# Substitutions in a nanobody against a bacterial helix-turn-helix protein

The target is a bacterial HTH cro/C1-type domain-containing protein: MHPKDEQFFKALGTRISCARKAHKLTQQQLAERLGIAQQTLAHYEGGRLRLPASLLPELTRTLGLSSDELLGQNVTPDGKRGPSSKLQQQIEAISRLPKARQRFVSEMLDTVLAQASSKEGDLKQ

The starting nanobody (VHH) is: QVQLVESGGGVVQPGRSLRLSCAASGSTSRIDVMGWYRQAPGKQRELVASIFIDSGETNYADSVKGRFTISRDNSKNTMYLQMNSLKPEDTAVYYCYAELDPRYYSEEADQYDYWGQGTQVTVSS

Structure prediction before any mutation:
């Protein structure tokens, strides 16, 4: 895993773990809600495994965080007026990242889109 | 490594009380969540109560709220489950459970949670 990707997933995993505990959920309870093994969630929270974007909808719903908050984007705590969708805001924020980071996020999106059409698991880019 | 040993199970009449104990030993400083699960015959294992070590916050299954109390003895690495007003539906094997803090996962670690061997609680007239 590229060093910058490692930092990204460690930070993401920490935010998941902190939000999970704030909602008084064990790793087993959150894993059950996500439909994954507890060991797999442990790896996501430890930043040792890349989080599939397909898990974001359930994570945001269960943990009460926006996708922007999980991805480390600055979002005002008082909510939003939605001049643009969360997806549009995420794309805009991603465009400001270094190209290596943008490529990584694009690969994650490719995986999600392929899974939606074929239900295949891992796609390496 | 963490070891968990339960005690305090037994056979009691409905309406009576039992107190379960879970003694933790080994590398206990890395535990961030402890709790109790139970499994009745033919049923899935379910969370009964959890305690979050950092905050002291507790959580309970709806079926035991107001009757069960989870607590921890700061000086002895021992967790307790006080079970009052016991009902026949509380009959199960009760397991002590602990989860490690994700910040302490190593690349070589393959153990993320720990389970006791279980103690039988039977509530019958």
């Amino acid at each position: 895993m590229h060093p910058k990707d490692e930092q990204f997933f460690k930070a993401l995993g920490t935010r998941i773990s902190c939000a999970r505990k704030a909602h008084k959920l064990t790793q087993q309870q959150l894993a059950e809600r996500l439909g994954i093994a507890q060991q797999t969630l442990a790896h996501y929270e430890g930043g040792r495994l890349r989080l599939p974007a397909s898990l974001l909808p359930e994570l945001t719903r269960t943990l009460g965080l926006s996708s922007d908050e999980l991805l480390g984007q600055n979002v005002t705590p008082d909510g939003k007026r939605g001049p643009s969708s969360k997806l549009q805001q995420q794309i805009e924020a991603i465009s400001r990242l270094p190209k290596a980071r943008q490529r990584f996020v694009s690969e994650m999106l490719d995986t999600v889109l392929a899974q939606a059409s074929s239900k295949e698991g891992d796609l390496k880019q | 490594q963490v070891q968990l040993v339960e005690s305090g199970g037994g056979v009691v009449q409905p309406g009576r009380s039992l107190r379960l104990s879970c003694a933790a030993s080994g590398s206990t400083s890395r535990i961030d969540v402890m709790g109790w699960y139970r499994q009745a015959p033919g049923k899935q294992r379910e969370l009964v109560a959890s305690i979050f070590i950092d905050s002291g916050e507790t959580n309970y299954a709806d079926s035991v709220k107001g009757r069960f109390t989870i607590s921890r003895d700061n000086s002895k690495n021992t967790m307790y489950l006080q079970m009052n007003s016991l009902k026949p539906e509380d009959t199960a094997v009760y397991y002590c459970y602990a989860e490690l803090d994700p910040r302490y996962y190593s690349e070589e670690a393959d153990q993320y949670d720990y389970w006791g061997q279980g103690t039988q609680v039977t509530v019958s007239s």

The site is mostly helical. Target Lys21, Lys24 and Leu25 face the nanobody's CDR1 and CDR2 loops. CDR3 covers target Thr26 to Gln28 and a second stretch from Gln38 to Arg48.

Numbering is sequential along each chain, and residues belong to the nanobody unless marked as the target's. All structures and changes in binding are computed, and none has been checked by experiment.

## Trial 1: E99S

Glu99 in CDR3 forms a salt bridge with target Arg20, rests against target Thr26 and Gln27, and hydrogen-bonds to the backbone of target Gln27 and Gln28. Serine ranks worse, so the starting design stays.

No reliable pose emerges. Serine is probably too short to reach the backbone groups that glutamate engages.

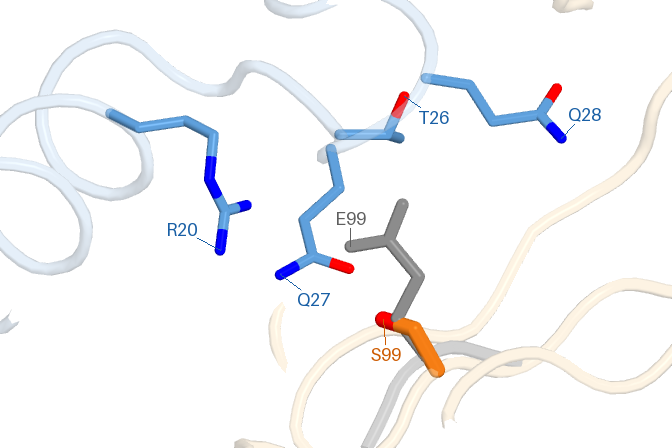
E99S laid onto the earlier pose, with the old side chain gray, the new one orange, and target Arg20, Thr26, Gln27 and Gln28 blue. Dashes in these pictures mark polar contacts in a single prediction; the text counts only contacts that most of the models share.

## Trial 2: Y97F+Y112L

In CDR3, Tyr97 touches target Thr26 and Gln28. Tyr112 lies against target Gln39, Ala42 and His43, hydrogen-bonding to the histidine. The pair is expected to enhance affinity and becomes the best design so far.

Phe97 retains target Thr26, while Leu112 meets target Gln38, Gln39 and Ala42. Leu100 and Pro102 gain contacts, though Tyr37 loses its hydrogen bond to target Thr26 and Glu99 loses its salt bridge. The less polar side chains may let CDR3 settle more closely, but neither can be credited alone.

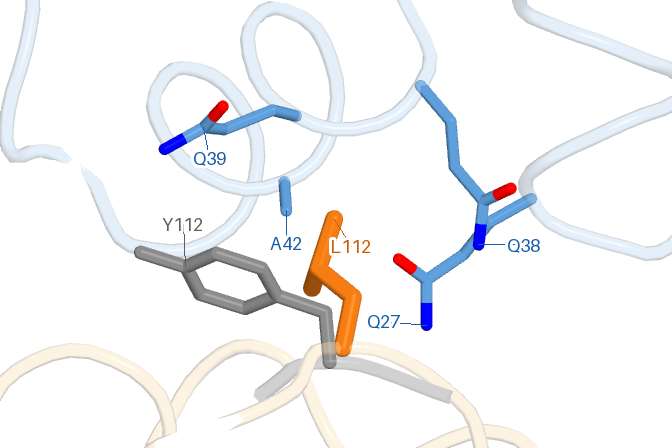
Y112L near target Gln38, Gln39 and Ala42, with the old binder laid onto the new pose.

## Trial 3: D32N+P102L

Asp32 in CDR1 forms a salt bridge with target Lys21. Pro102 in CDR3 touches target Gln27, Ala42 and Glu45, and its backbone bonds to target Arg48. The variant ranks far worse and is dropped.

Its placement is uncertain. Losing the charge pair, proline's rigidity or both could be responsible.

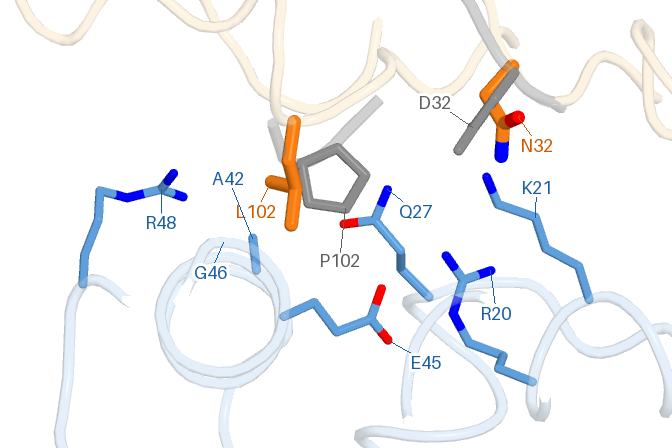
D32N+P102L on the earlier pose, near target Lys21, Gln27, Ala42 and Glu45.

## Trial 4: F52T+L100I+D101E

Phe52 in CDR2 covers target Lys21, Lys24 and Leu25. In CDR3, the Leu100 backbone bonds to target Gln27, and Asp101 grazes target Lys21. These substitutions are expected to reduce affinity sharply and are discarded.

There is no dependable structure. Threonine may cover the leucine and the lysines' hydrocarbon stems poorly, although the CDR3 changes could also matter.

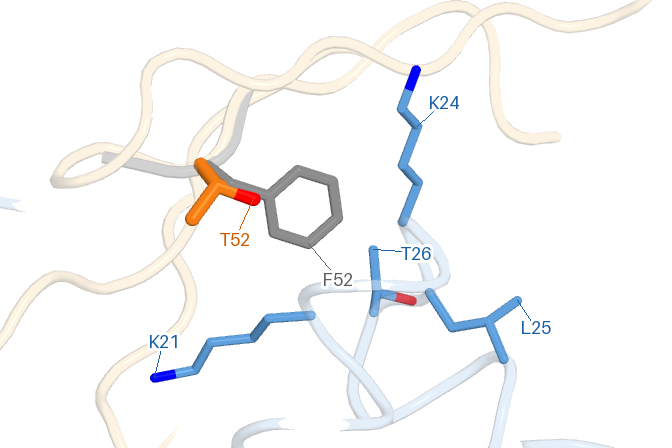
F52T on the earlier pose, beside target Lys21, Lys24 and Leu25.

## Trial 5: E57T+F97Y+L112Y

Glu57 in CDR2 forms a salt bridge with target Lys24. The other substitutions restore the tyrosines, replacing Phe97 on target Thr26 and Leu112 on target Gln38, Gln39 and Ala42. The combination ranks worse than the best design so far.

The pose shifts. Thr57 touches target Lys24 without pairing charges, Tyr112 regains its bond to target His43, and Glu99 recovers its salt bridge. Leu100 and Pro102 lose their backbone hydrogen bonds, and the losses together may outweigh the gains.

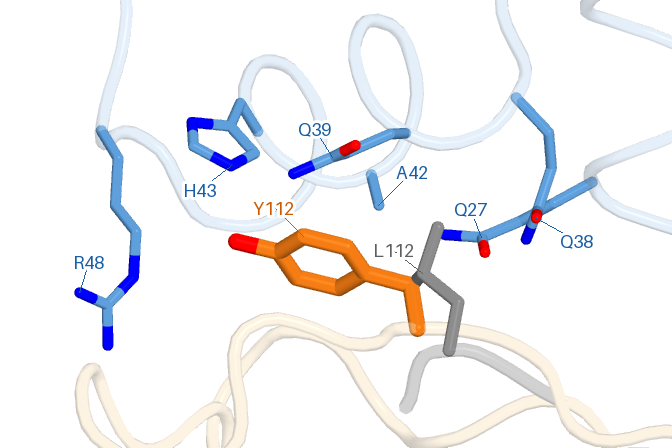
L112Y among target Gln38, Gln39, Ala42 and His43.

## Trial 6: S55T+E57I

Ser55 in CDR2 has no lasting target contact, while Glu57 pairs with target Lys24. The change is expected to reduce affinity and is not kept.

Thr55 stays free, and Ile57 still touches target Lys24. Asp54 gains a salt bridge to target Lys21, and Glu99 a hydrogen bond to target Gln38. As in trial 5, removing the charge at position 57 is a plausible cost.

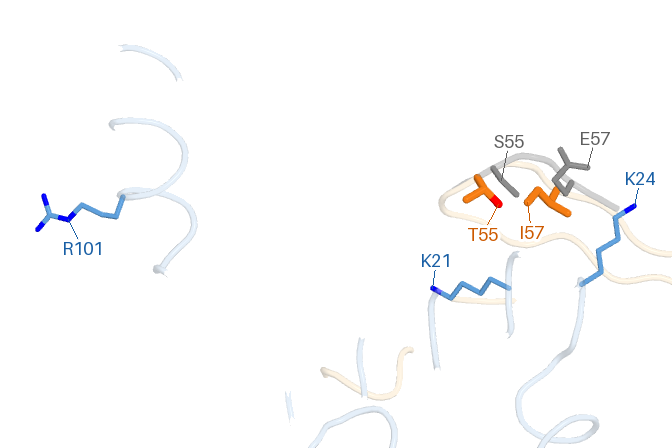
S55T+E57I with target Lys21 and Lys24.

## Trial 7: S55D+P102N

This trial replaces the unengaged Ser55 along with Pro102, which sits against target Gln27, Ala42 and Glu45. It ranks far worse, and both original residues stay.

The complex cannot be modelled with confidence. A second setback involving Pro102 suggests that its ring helps shape CDR3, though neither trial isolates it.

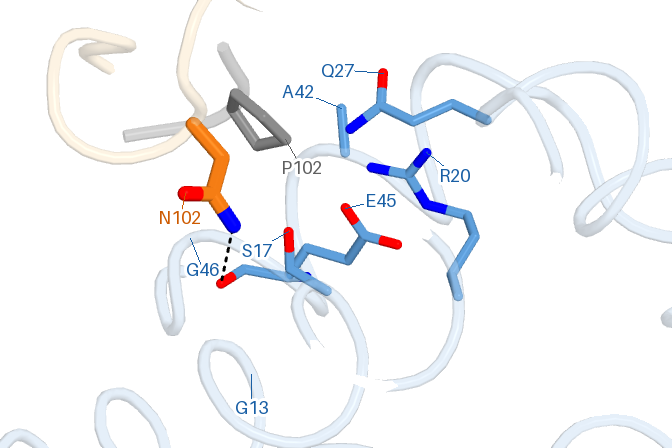
P102N near target Arg20, Gln27, Ala42 and Glu45.

## Trial 8: D32L+R103L+L112T

Asp32 pairs with target Lys21, Arg103 in CDR3 brushes target Arg48, and Leu112 rests on target Gln38, Gln39 and Ala42. A large reduction in affinity is expected, so the set is dropped.

No trustworthy pose results. The missing charge at 32 and the smaller, more polar side chain at 112 are both possible causes.

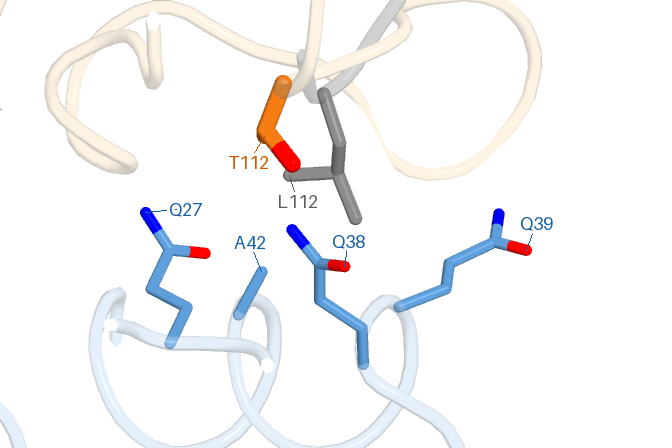
L112T on the earlier pose, beside target Gln38, Gln39 and Ala42.

## Trial 9: F52D+R103H

Phe52 spans target Lys21, Lys24 and Leu25, whereas Arg103 only just reaches target Arg48. This pair ranks far worse than the best design so far.

The new contacts cannot be assigned. Aspartate might seem suited to nearby lysines, but it probably cannot replace the ring's broad nonpolar surface.

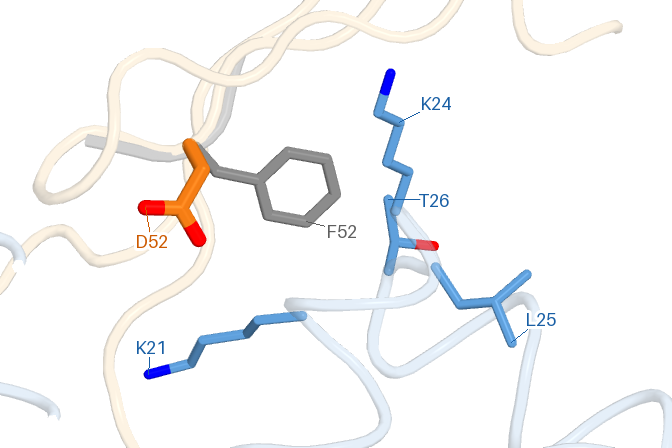
F52D on the earlier pose, facing target Lys21, Lys24 and Leu25.

## Trial 10: F52L+D54Y+L112K

Phe52 lies on the target's lysine and leucine patch, nearby Asp54 has no steady partner, and Leu112 meets the target helix around Ala42. The substitutions are expected to reduce affinity greatly and are discarded.

The binding geometry is unresolved. Leucine may fit less well than a flat ring at 52, and lysine may bring an unwelcome charge into the packing at 112.

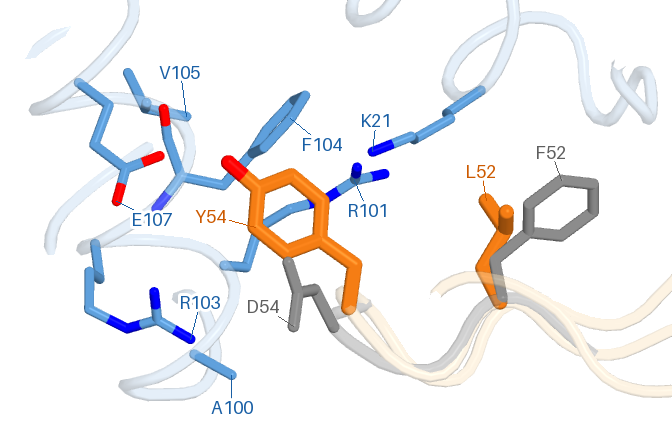
F52L+D54Y on the earlier pose, with target Lys21, Arg101 and Phe104.

## Trial 11: Y105L+S106R

In the best design so far, Tyr105 in CDR3 touches target Gln39 and His43 and hydrogen-bonds to the glutamine. Ser106 makes no consistent contact. The variant ranks worse and is set aside.

Leu105 meets target Ala42 and His43, and backbone hydrogen bonds link Arg106 to target Arg48 and Glu108 to target Gln39. These may not repay the loss of the tyrosine's hydrogen bond and of one between Asp113 and target Gln38.

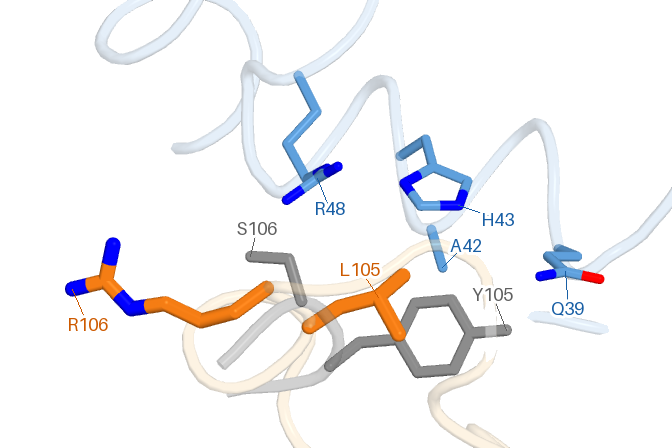
Y105L+S106R with target Gln39, Ala42, His43 and Arg48.

## Trial 12: F52W+S55N+Y105H

Phe52 covers target Lys21, Lys24 and Leu25, Ser55 is free, and Tyr105 engages target Gln39 and His43. The result ranks far worse, so nothing carries forward.

No clear pose is found. Tryptophan may be too bulky at 52, but the accompanying changes leave the cause open.

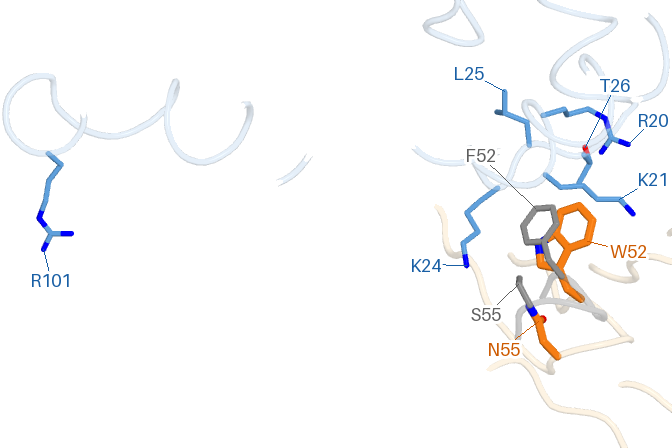
F52W+S55N near target Lys21, Lys24 and Leu25.

## Trial 13: T28I+A109D+L112F

Thr28 in CDR1 and Ala109 in CDR3 lack stable contacts, while Leu112 touches target Gln38, Gln39 and Ala42. The variant ranks better, and all three substitutions join the best design so far.

Phe112 spreads across target Gln39, Ala42, His43 and Arg48. Asp109 makes a backbone hydrogen bond with that arginine, and Ile28 remains unengaged. Asp101 now pairs with target Lys21, while target Gln27 trades its contacts with Leu100 and Pro102 for a bond to Tyr105. A nonpolar ring plausibly suits this helix face, although its contribution is not isolated.

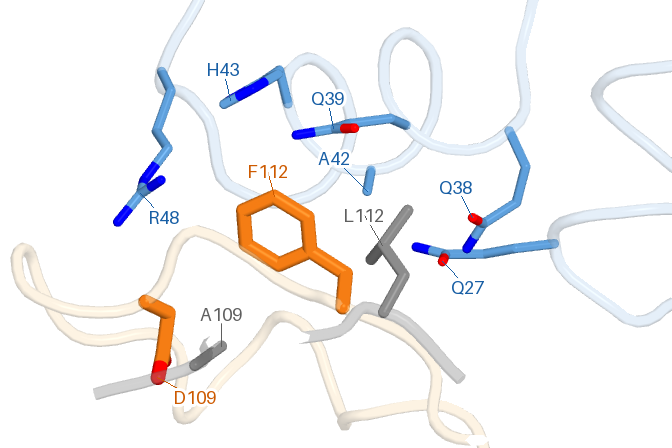
A109D+L112F with target Gln39, Ala42, His43 and Arg48.

## Trial 14: N59E+D101Q

Asn59 in CDR2 touches target Lys24 and hydrogen-bonds to its backbone, and Asp101 forms a salt bridge with target Lys21. Affinity is expected to fall steeply, so neither substitution is kept.

The model gives no reliable arrangement. Glutamate lacks asparagine's hydrogen-bond donor and glutamine lacks aspartate's charge, and either loss might contribute.

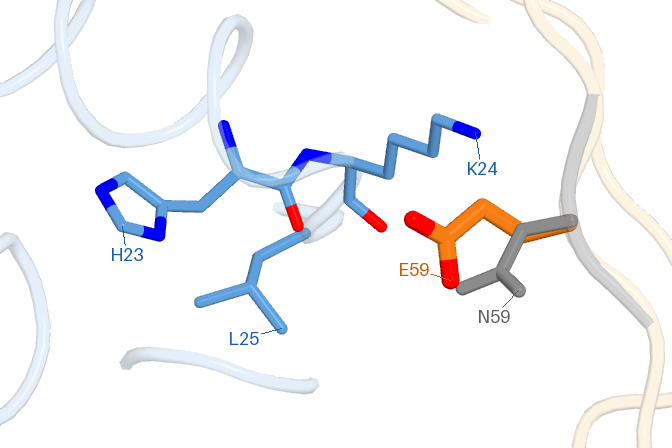
N59E on the earlier pose, beside target His23, Lys24 and Leu25.

## Trial 15: D110P

Asp110 in CDR3 makes a backbone hydrogen bond with target Gln39. Proline is expected to enhance affinity and is carried forward.

That bond survives. Leu100 again bonds to target Gln27, and Pro102 regains target Ala42 and Arg48. The Asp101 salt bridge and the Tyr105 bond to target Gln27 disappear, but so does a close approach of like charges between Arg103 and target Lys21. Proline may stiffen the loop in a favorable shape.

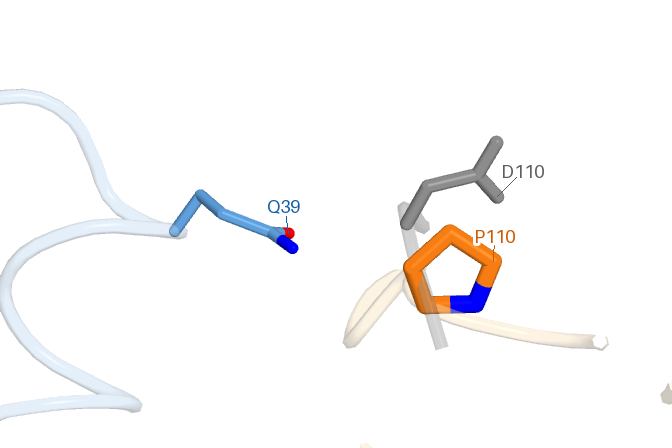
D110P beside target Gln39, with the old binder laid onto the new pose.

## The resulting design

The overall best design carries T28I+Y97F+A109D+D110P+Y112F. It ranks far better than the start, and its interface is predicted with confidence.

Its sequence is: QVQLVESGGGVVQPGRSLRLSCAASGSISRIDVMGWYRQAPGKQRELVASIFIDSGETNYADSVKGRFTISRDNSKNTMYLQMNSLKPEDTAVYYCFAELDPRYYSEEDPQFDYWGQGTQVTVSS

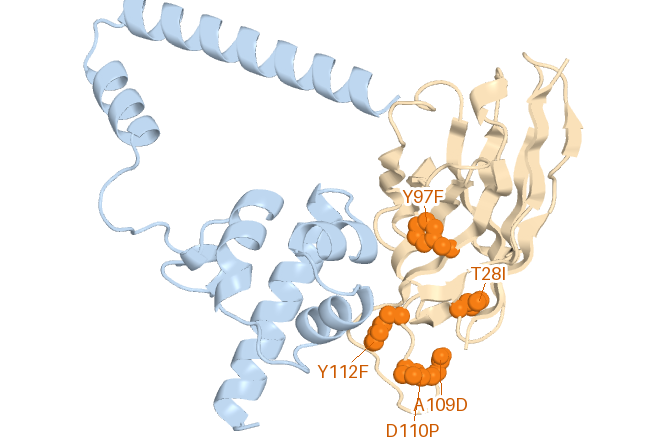
The final complex, with the target pale blue, the nanobody pale orange and the changed side chains as orange spheres.

## What this target wants from a binder

Around target Lys21, Lys24 and Leu25, the predictions favor an acid at nanobody position 32, a phenyl ring at 52 and a hydrogen-bonding amide at 59. Glu57 also seems worth keeping, although it is not among the final contacts. Along target Thr26 to Gln28, they favor Phe97 for packing and Glu99 for its reach to the backbone.

From target Gln38 to Arg48, they favor a CDR3 with prolines at 102 and 110, tyrosine at 105 and a nonpolar side chain at 112, phenylalanine in the best design.

The predictions argue against shortening Glu99 to serine, neutralizing Asp32, replacing Phe52 or Pro102, or putting polar or charged residues at 112. Only E99S and D110P are tested alone, so the other preferences are inferred from combined substitutions.